# Designing a minibinder for a Terriglobia tail assembly chaperone

Target, the chaperone or possibly one domain of it: MAKEWKSNTVVPSAAWPGVEFVITRMSFGRRLELMRLIRDLAARAEFLEAGESGKDRMDASLLGAEIDRLYVEWGVEVDSMNRFDANPATAKGLIDLGPEDLFREALAAVKAESGLNEAEKKN

Starting binder, 89 residues: MKFISKKFTKFLLKLMRRLIRILYKKIDESEENDDDEDVIELDFMFFNLFQLRRSFRDALRSPNPDPSELRDYVRRIIKAIRRAIRKLA

Structure prediction before any mutation:
């Protein structure tokens, strides 16, 4: 029996059989970096959403999308194993070129590993 | 609660936004005081409320909102709000 720790976990796609995400495991330092990366953007997005103008709502929505992009770029290292033709092999490729439902699955997987549900238990 | 009123959901979203902003300011204060453990706890609460608020708002805007999912969000939101108020008290 060999003790083994990996910095990544592999999450299969439900919507795209044969596609897998390589999700960075959460560590103390990685959690701090993520929180600091998005904290100011999150506060700004909430401020803009409180505004009543269509421009402010659009800007808040764009900041939300930027936060989602940062989640995936920060937490997805490599698509492994099975690829589509012209399928992105990286987080950037998934963000820029991949189908939106695949991006949504990657985002959900990163959020799960970053401890959204664990944060609720800790509270 | 079997029905989730529009008034109540607007109230929750506004309250969460206010708590998120209070936590943001509190984090700045705790950083100035070099209270690293408090900063980490407040960041965690901030992050949890922000993501939960976004997820709830997205679920409310769905073309086919799932009442069971929305009730689960409300339960989780109330728990998160109570914990934040207790920390800030």
């Amino acid at each position: 029996m060999a003790k083994e720790w990996k910095s990544n976990t592999v999450v299969p796609s439900a919507a795209w059989p044969g596609v897998e995400f390589v999700i960075t495991r959460m560590s103390f330092g990685r959690r701090l970096e993520l929180m600091r990366l998005i904290r100011d953007l999150a506060a700004r997005a909430e401020f803009l959403e409180a505004g009543e103008s269509g421009k402010d709502r659009m800007d808040a929505s764009l900041l939300g999308a930027e936060i989602d992009r940062l989640y995936v770029e920060w937490g997805v290292e490599v698509d492994s194993m099975n690829r589509f033709d012209a399928n992105p092999a990286t987080a950037k490729g998934l963000i820029d070129l991949g189908p939106e439902d695949l991006f949504r699955e990657a985002l959900a997987a990163v959020k799960a590993e970053s401890g959204l549900n664990e944060a609720e238990k800790k509270n | 609660m079997k029905f989730i009123s529009k008034k109540f959901t607007k109230f929750l979203l506004k309250l969460m936004r206010r708590l998120i902003r209070i936590l943001y300011k509190k984090i700045d204060e705790s950083e100035e005081n070099d209270d690293d453990e408090d900063v980490i706890e407040l960041d965690f609460m901030f992050f949890n409320l922000f993501q939960l608020r976004r997820s709830f708002r997205d679920a409310l805007r769905s073309p086919n909102p799932d009442p069971s999912e929305l009730r689960d969000y409300v339960r989780r939101i109330i728990k998160a709000i109570r914990r934040a108020i207790r920390k800030l008290a």

The site is mostly helical. It includes nonpolar target residues (Leu32, Met35, Ile38, Ile67), basic ones (Arg36, Arg39, Lys111) and acidic ones (Asp40, Glu46, Glu49, Asp68). The binder meets it mainly with helices 1 and 2.

All structures and outcomes here are computed, not measured, and may be mistaken. Replacements are always in the binder, and each design is made from the running best and compared with it.

## 1. F50W

Phe50, in helix 2, touches target Ala42, Glu46 and Ile67. Would you keep F50W or drop it?

Predicted binding barely shifts, so the starting binder stays. The larger ring also reaches target Ile38, but contacts lost elsewhere may offset that.

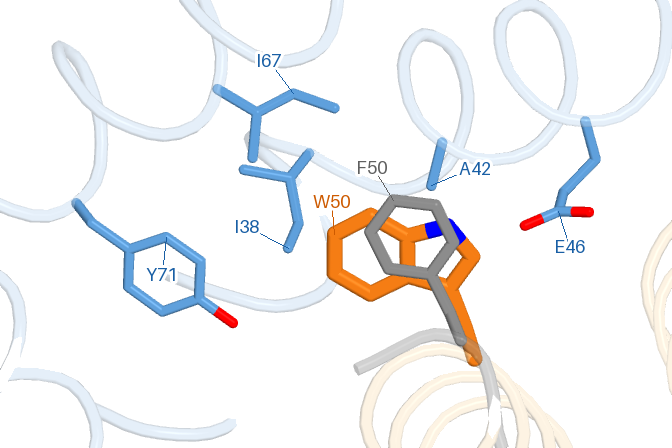
F50W near target Ile38, Ala42, Glu46 and Ile67, with the old side chain gray, the new one orange and target residues blue. Dashes in these pictures mark polar contacts in a single prediction; the description keeps to bonds found in a majority of the models.

## 2. R21F, F47Y, F50W

Arg21, in helix 1, touches target Phe47. The binder's own Phe47, in helix 2, meets target Leu34, Met35, Ile38 and Tyr71, and Phe50 sits as before. How would affinity compare after these replacements?

Predicted affinity is higher, making this the running best. Phe21 lies against target Glu46 and Phe47, while Tyr47 hydrogen-bonds to target Tyr71. F50W alone was neutral, so the gain probably involves one or both of its companions.

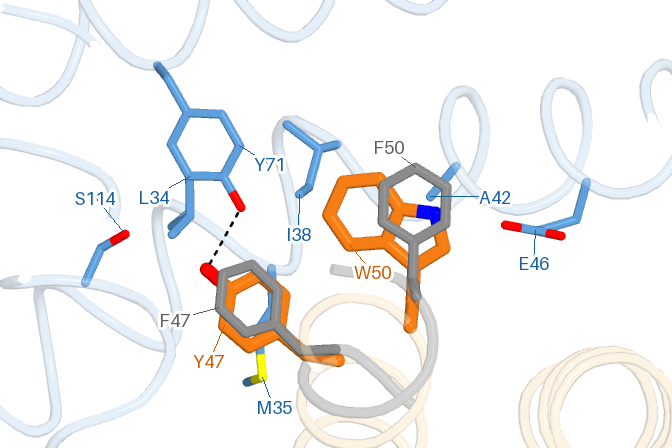
F47Y and F50W near target Met35, Ile38, Ala42 and Tyr71.

## 3. D43T

Asp43, in helix 2, touches target Met35 and forms a salt bridge with target Arg39. What outcome do you expect from D43T?

Binding is likely much impaired, and no reliable complex emerges. In this setting, the binder may depend on that charge pair.

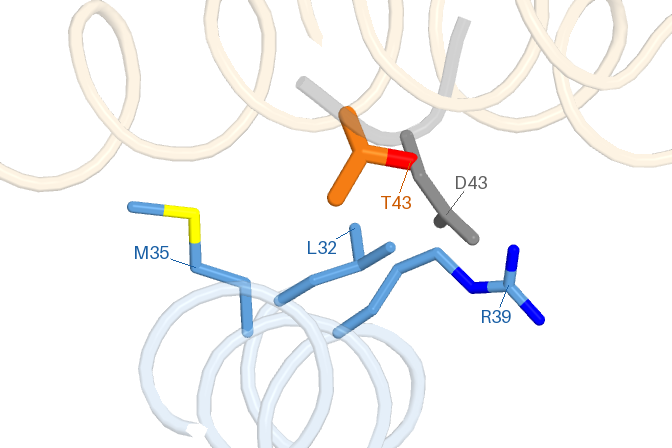
D43T near target Leu32, Met35 and Arg39.

## 4. E31R, I40V, D43V

Glu31, in helix 1, and Asp43 both pair with target Arg39, while Ile40 touches target Leu32. What do these replacements do to the interaction?

They are predicted to loosen it greatly, leaving no dependable pose. Swapping both acids away and adding a positive charge near Arg39 is a plausible cause.

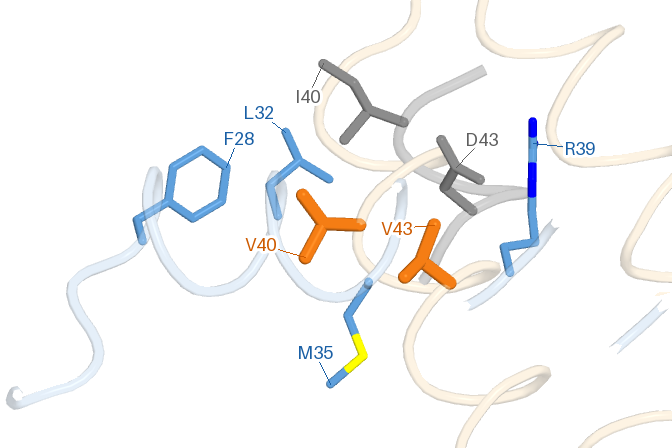
D43V and I40V near target Phe28, Leu32, Met35 and Arg39.

## 5. Y24Q, F46Y, K79W

Tyr24, in helix 1, touches target Arg39 and Ala43 and hydrogen-bonds to Asp40. Phe46 covers target Arg39, Ala42 and Ala43, and Lys79 grazes target Asn123. Keep or drop?

Drop it; predicted binding suffers badly, with no convincing placement. The alanine patch may not suit an added hydroxyl, though any of the replacements could be responsible.

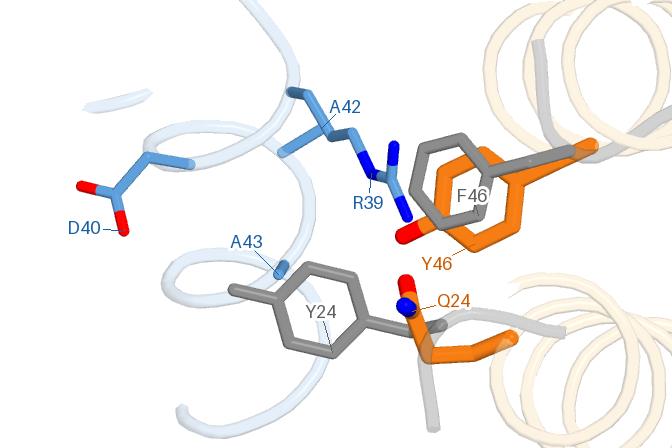
F46Y and Y24Q near target Arg39, Asp40, Ala42 and Ala43.

## 6. Q51Y

Gln51, in helix 2, hydrogen-bonds to target Tyr71. How would affinity compare with Q51Y alone?

Modelled affinity is higher, and this becomes the running best. Tyr51 hydrogen-bonds to the backbone of target Lys111 instead. Its long, rigid side chain probably suits that reach.

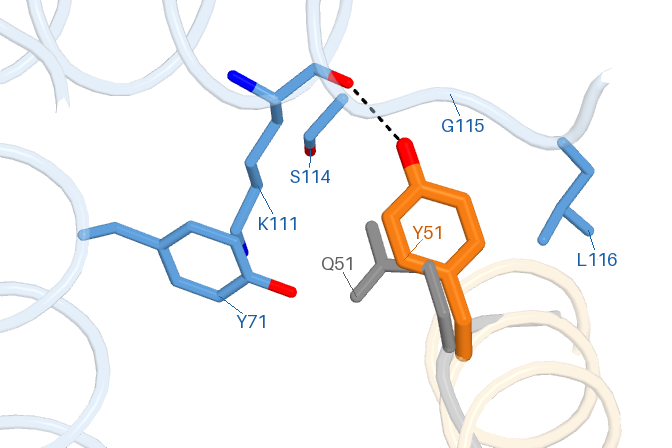
Q51Y near target Tyr71, Lys111 and Leu116.

## 7. D43T, F44I, Y51E

Asp43 now pairs with target Arg36 and Arg39, Phe44 touches target Arg31 and Met35, and Tyr51 bonds to target Lys111. What outcome do you expect?

Binding is likely far weaker. Thr43 and Ile44 touch only target Met35, and Glu51 forms a salt bridge with Lys111. That bridge apparently cannot make up for the lost rings and arginine pairings.

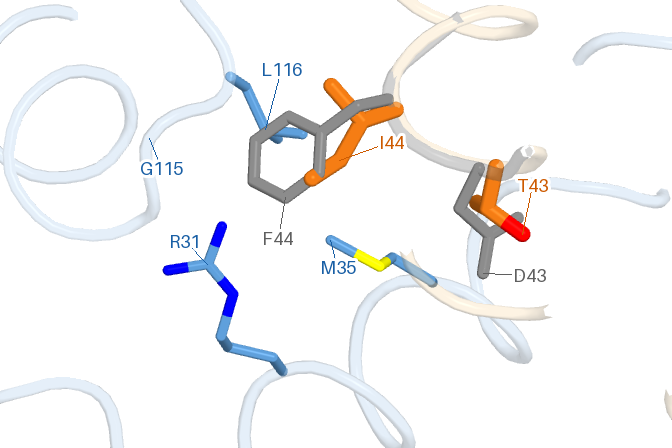
F44I and D43T near target Arg31 and Met35, with the old binder laid onto the new pose.

## 8. R18K, Y24K, D34G

Tyr24 sits against target Arg39, Asp40 and Ala43, while Arg18 and the loop residue Asp34 have no lasting target contact. What happens to the interaction?

It is predicted to hold, and the running best stands. Lys24 touches the same residues and forms a salt bridge with Asp40, plausibly standing in for tyrosine's hydrogen bond. Lys18 and Gly34 stay clear.

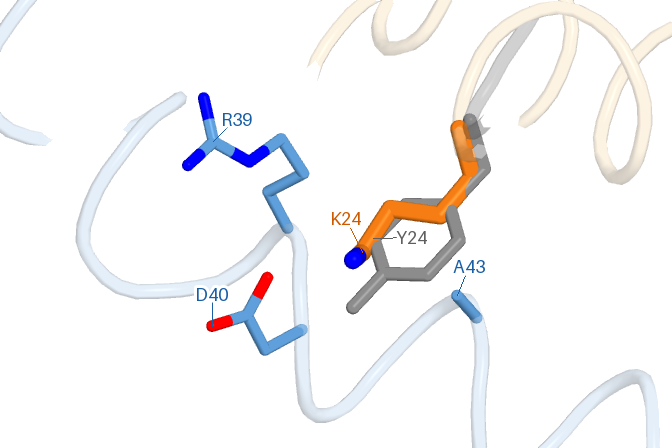
Y24K near target Arg39, Asp40 and Ala43.

## 9. Y24F, L52I, R57Y

Tyr24 hydrogen-bonds to target Asp40. In helix 2, Arg57 pairs with target Glu49, and Leu52 has no regular partner. Keep or drop?

Drop it; predicted binding suffers. Phe24 keeps its neighbors but cannot hydrogen-bond, Tyr57 loses touch with the target, and Ile52 meets target Leu116. Either lost polar link could explain the decline.

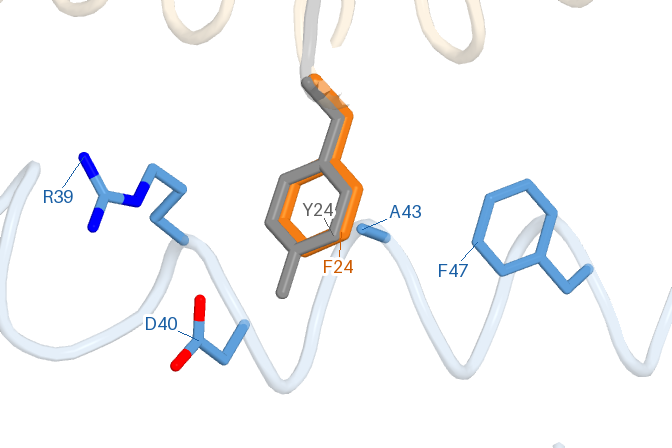
Y24F near target Arg39, Asp40 and Ala43.

## 10. Y24K, D43T, R76P

Tyr24 touches target Arg39, Asp40 and Ala43, and Asp43 pairs with target Arg36 and Arg39. Arg76, in helix 3, brushes target Leu116. How would affinity compare?

Predicted affinity is higher, giving a new running best. Lys24 rests against target Asp40 and Ala43, and Pro76 skims target Ala119. Thr43 nestles among target Met35, Arg36 and Arg39, hydrogen-bonding to the last. Tyr47 gains a bond to target Leu116's backbone, and Tyr51 reaches target Asn117 and Glu120.

D43T fared badly in designs 3 and 7, so threonine's fit seems to depend on its surroundings. No single replacement can take the credit.

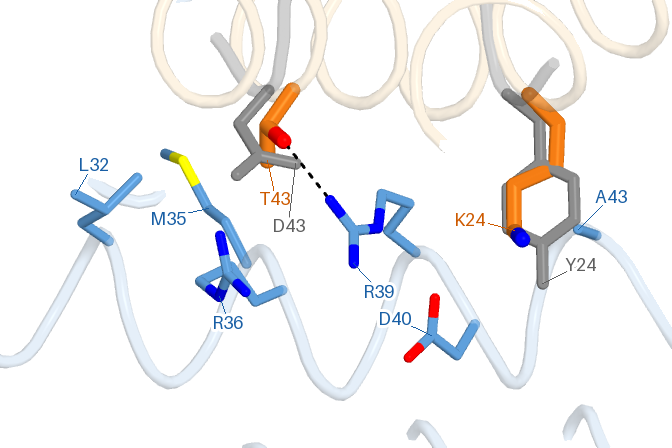
D43T and Y24K near target Met35, Arg36, Arg39 and Asp40.

## 11. D36E, Y51E, A84V

Tyr51 lies against target Lys111, Asn117 and Glu120, while Asp36 and Ala84 make no consistent contact. What outcome do you expect?

Binding is likely much impaired. Glu51 bonds to target Tyr71 and Lys111, but Thr43 leaves the target arginines. Position 51 is the main suspect, since Glu36 and Val84 remain off the interface.

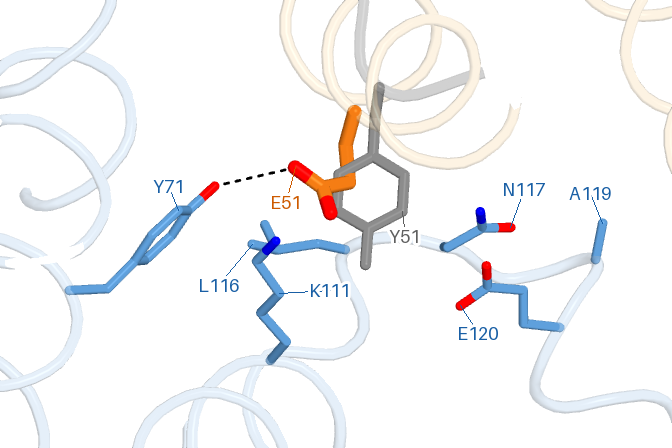
Y51E near target Tyr71, Lys111, Asn117 and Glu120.

## 12. Y47L, Y73R, P76A

Tyr47 touches target Met35 and Ile38 and hydrogen-bonds to target Tyr71 and Leu116's backbone. Tyr73, in helix 3, bonds to target Glu120, and Pro76 skims target Ala119. What happens to the interaction?

It loosens sharply in the prediction. Leu47 touches only target Met35 and Arg39, while Arg73 and Ala76 disengage. Losing the tyrosines' hydrogen bonds probably contributes.

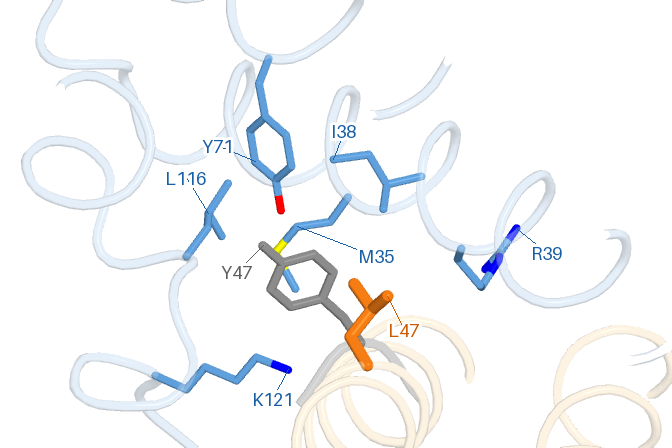
Y47L near target Met35, Ile38, Tyr71 and Leu116.

## 13. I27V, F44I, R54Q

Ile27 touches target Arg39, and Phe44 meets target Phe28, Leu32 and Met35. Arg54 pairs with target Asp68 but lies near the positive Lys111. Keep or drop?

Either way; predicted binding is about level, and the running best stays. Val27 still touches Arg39, and Ile44 retains Phe28 and Met35. Gln54 gives up both an attraction and a repulsion, which may cancel.

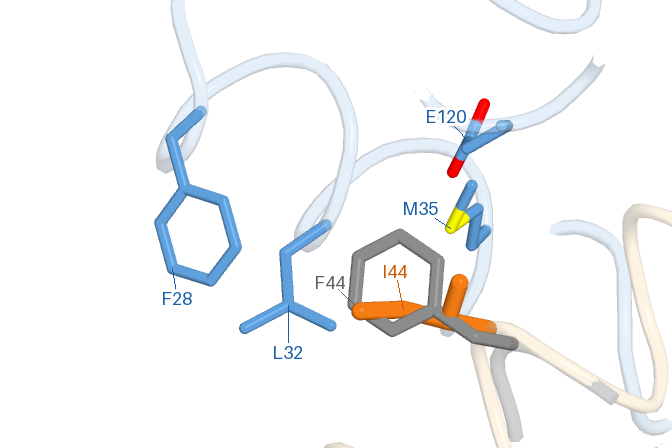
F44I near target Phe28, Leu32 and Met35.

## 14. R17M, F46A, R75A

Arg17, in helix 1, pairs with target Glu46 and touches target Ala50. Phe46 covers target Arg39, Ala42 and Ala43, and Arg75 has no steady partner. How would affinity compare?

Predicted affinity is far lower, with no trustworthy complex. The missing ring, the missing charge pair or both could be responsible.

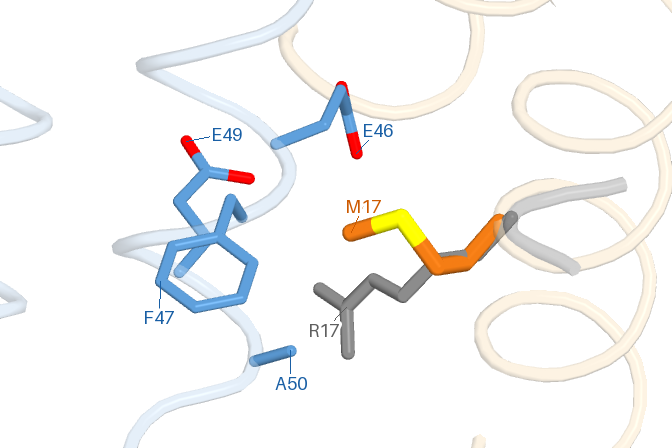
R17M near target Glu46, Glu49 and Ala50.

## 15. R17H, S55K, P76E

Arg17 pairs with target Glu46, Ser55 hydrogen-bonds to target Glu120, and Pro76 skims target Ala119. What outcome do you expect?

Binding is likely far weaker. His17 offers Glu46 a hydrogen bond in place of a salt bridge, while Lys55 and Glu76 only brush Glu120. Weaker anchoring at both sites may explain the fall.

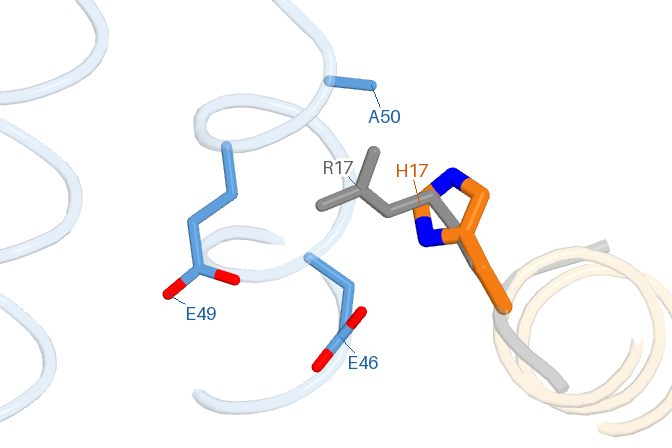
R17H near target Glu46, Glu49 and Ala50.

## 16. Y51E

Tyr51 lies against target Lys111, Asn117 and Glu120. What does Y51E alone do to the interaction?

It is predicted to loosen it greatly. Glu51 again bonds to target Tyr71 and Lys111, while Thr43 loses the target arginines and Trp50 loses target Ile38. This replacement suffices to explain design 11. Tyrosine's broad surface probably seats helix 2 better than either glutamate or glutamine.

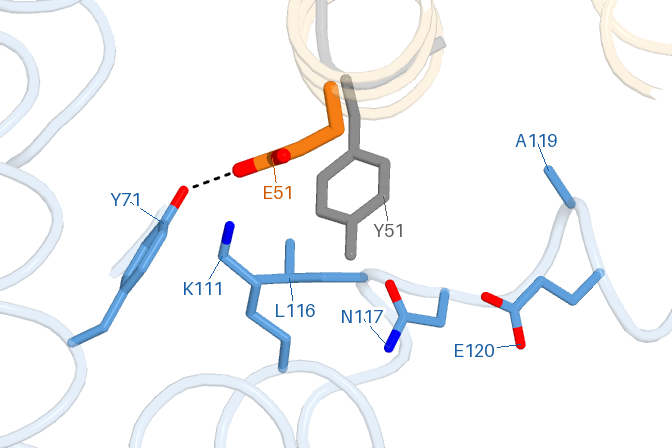
Y51E near target Tyr71, Lys111, Asn117 and Glu120.

## What this target wants

Design 10 is the overall best, predicted to bind far better than the start. It carries R21F, Y24K, D43T, F47Y, F50W, Q51Y and R76P.

Its sequence: MKFISKKFTKFLLKLMRRLIFILKKKIDESEENDDDEDVIELTFMFYNLWYLRRSFRDALRSPNPDPSELRDYVRPIIKAIRRAIRKLA

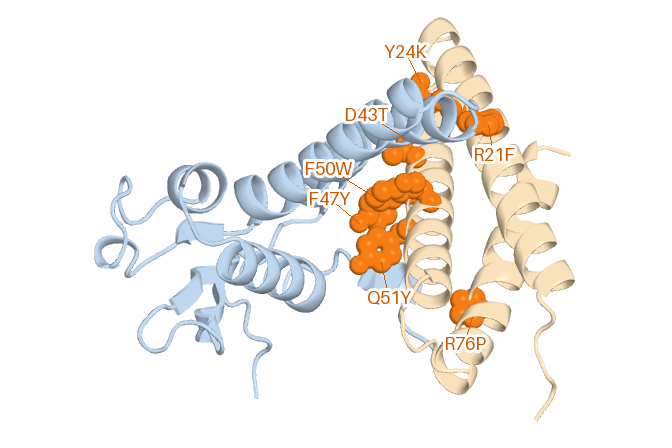
The final complex, with the target pale blue, the binder pale orange and the changed side chains as orange spheres.

The predictions favor an aromatic face on binder helix 2. Tyr51 has the clearest support, from single replacements. Phe46 over the target's alanines and Tyr47 reaching target Tyr71 also look important, though neither was changed alone. Position 50 accepts either phenylalanine or tryptophan, and position 44 can accommodate isoleucine.

Around that face, the predictions favor complementary charges: binder Arg17 and Arg57 toward target Glu46 and Glu49, and binder Glu31 toward target Arg36 and Arg39. Tyrosine or lysine suits position 24, beside target Asp40. Position 43 takes aspartate, or threonine in the setting of design 10.

They argue against glutamate at 51 despite its salt bridge, and against D43T without supporting changes. Less certainly, they discourage shrinking the rings at 46 and 47 or removing the charges that face the target's Arg39, Glu46 and Glu49.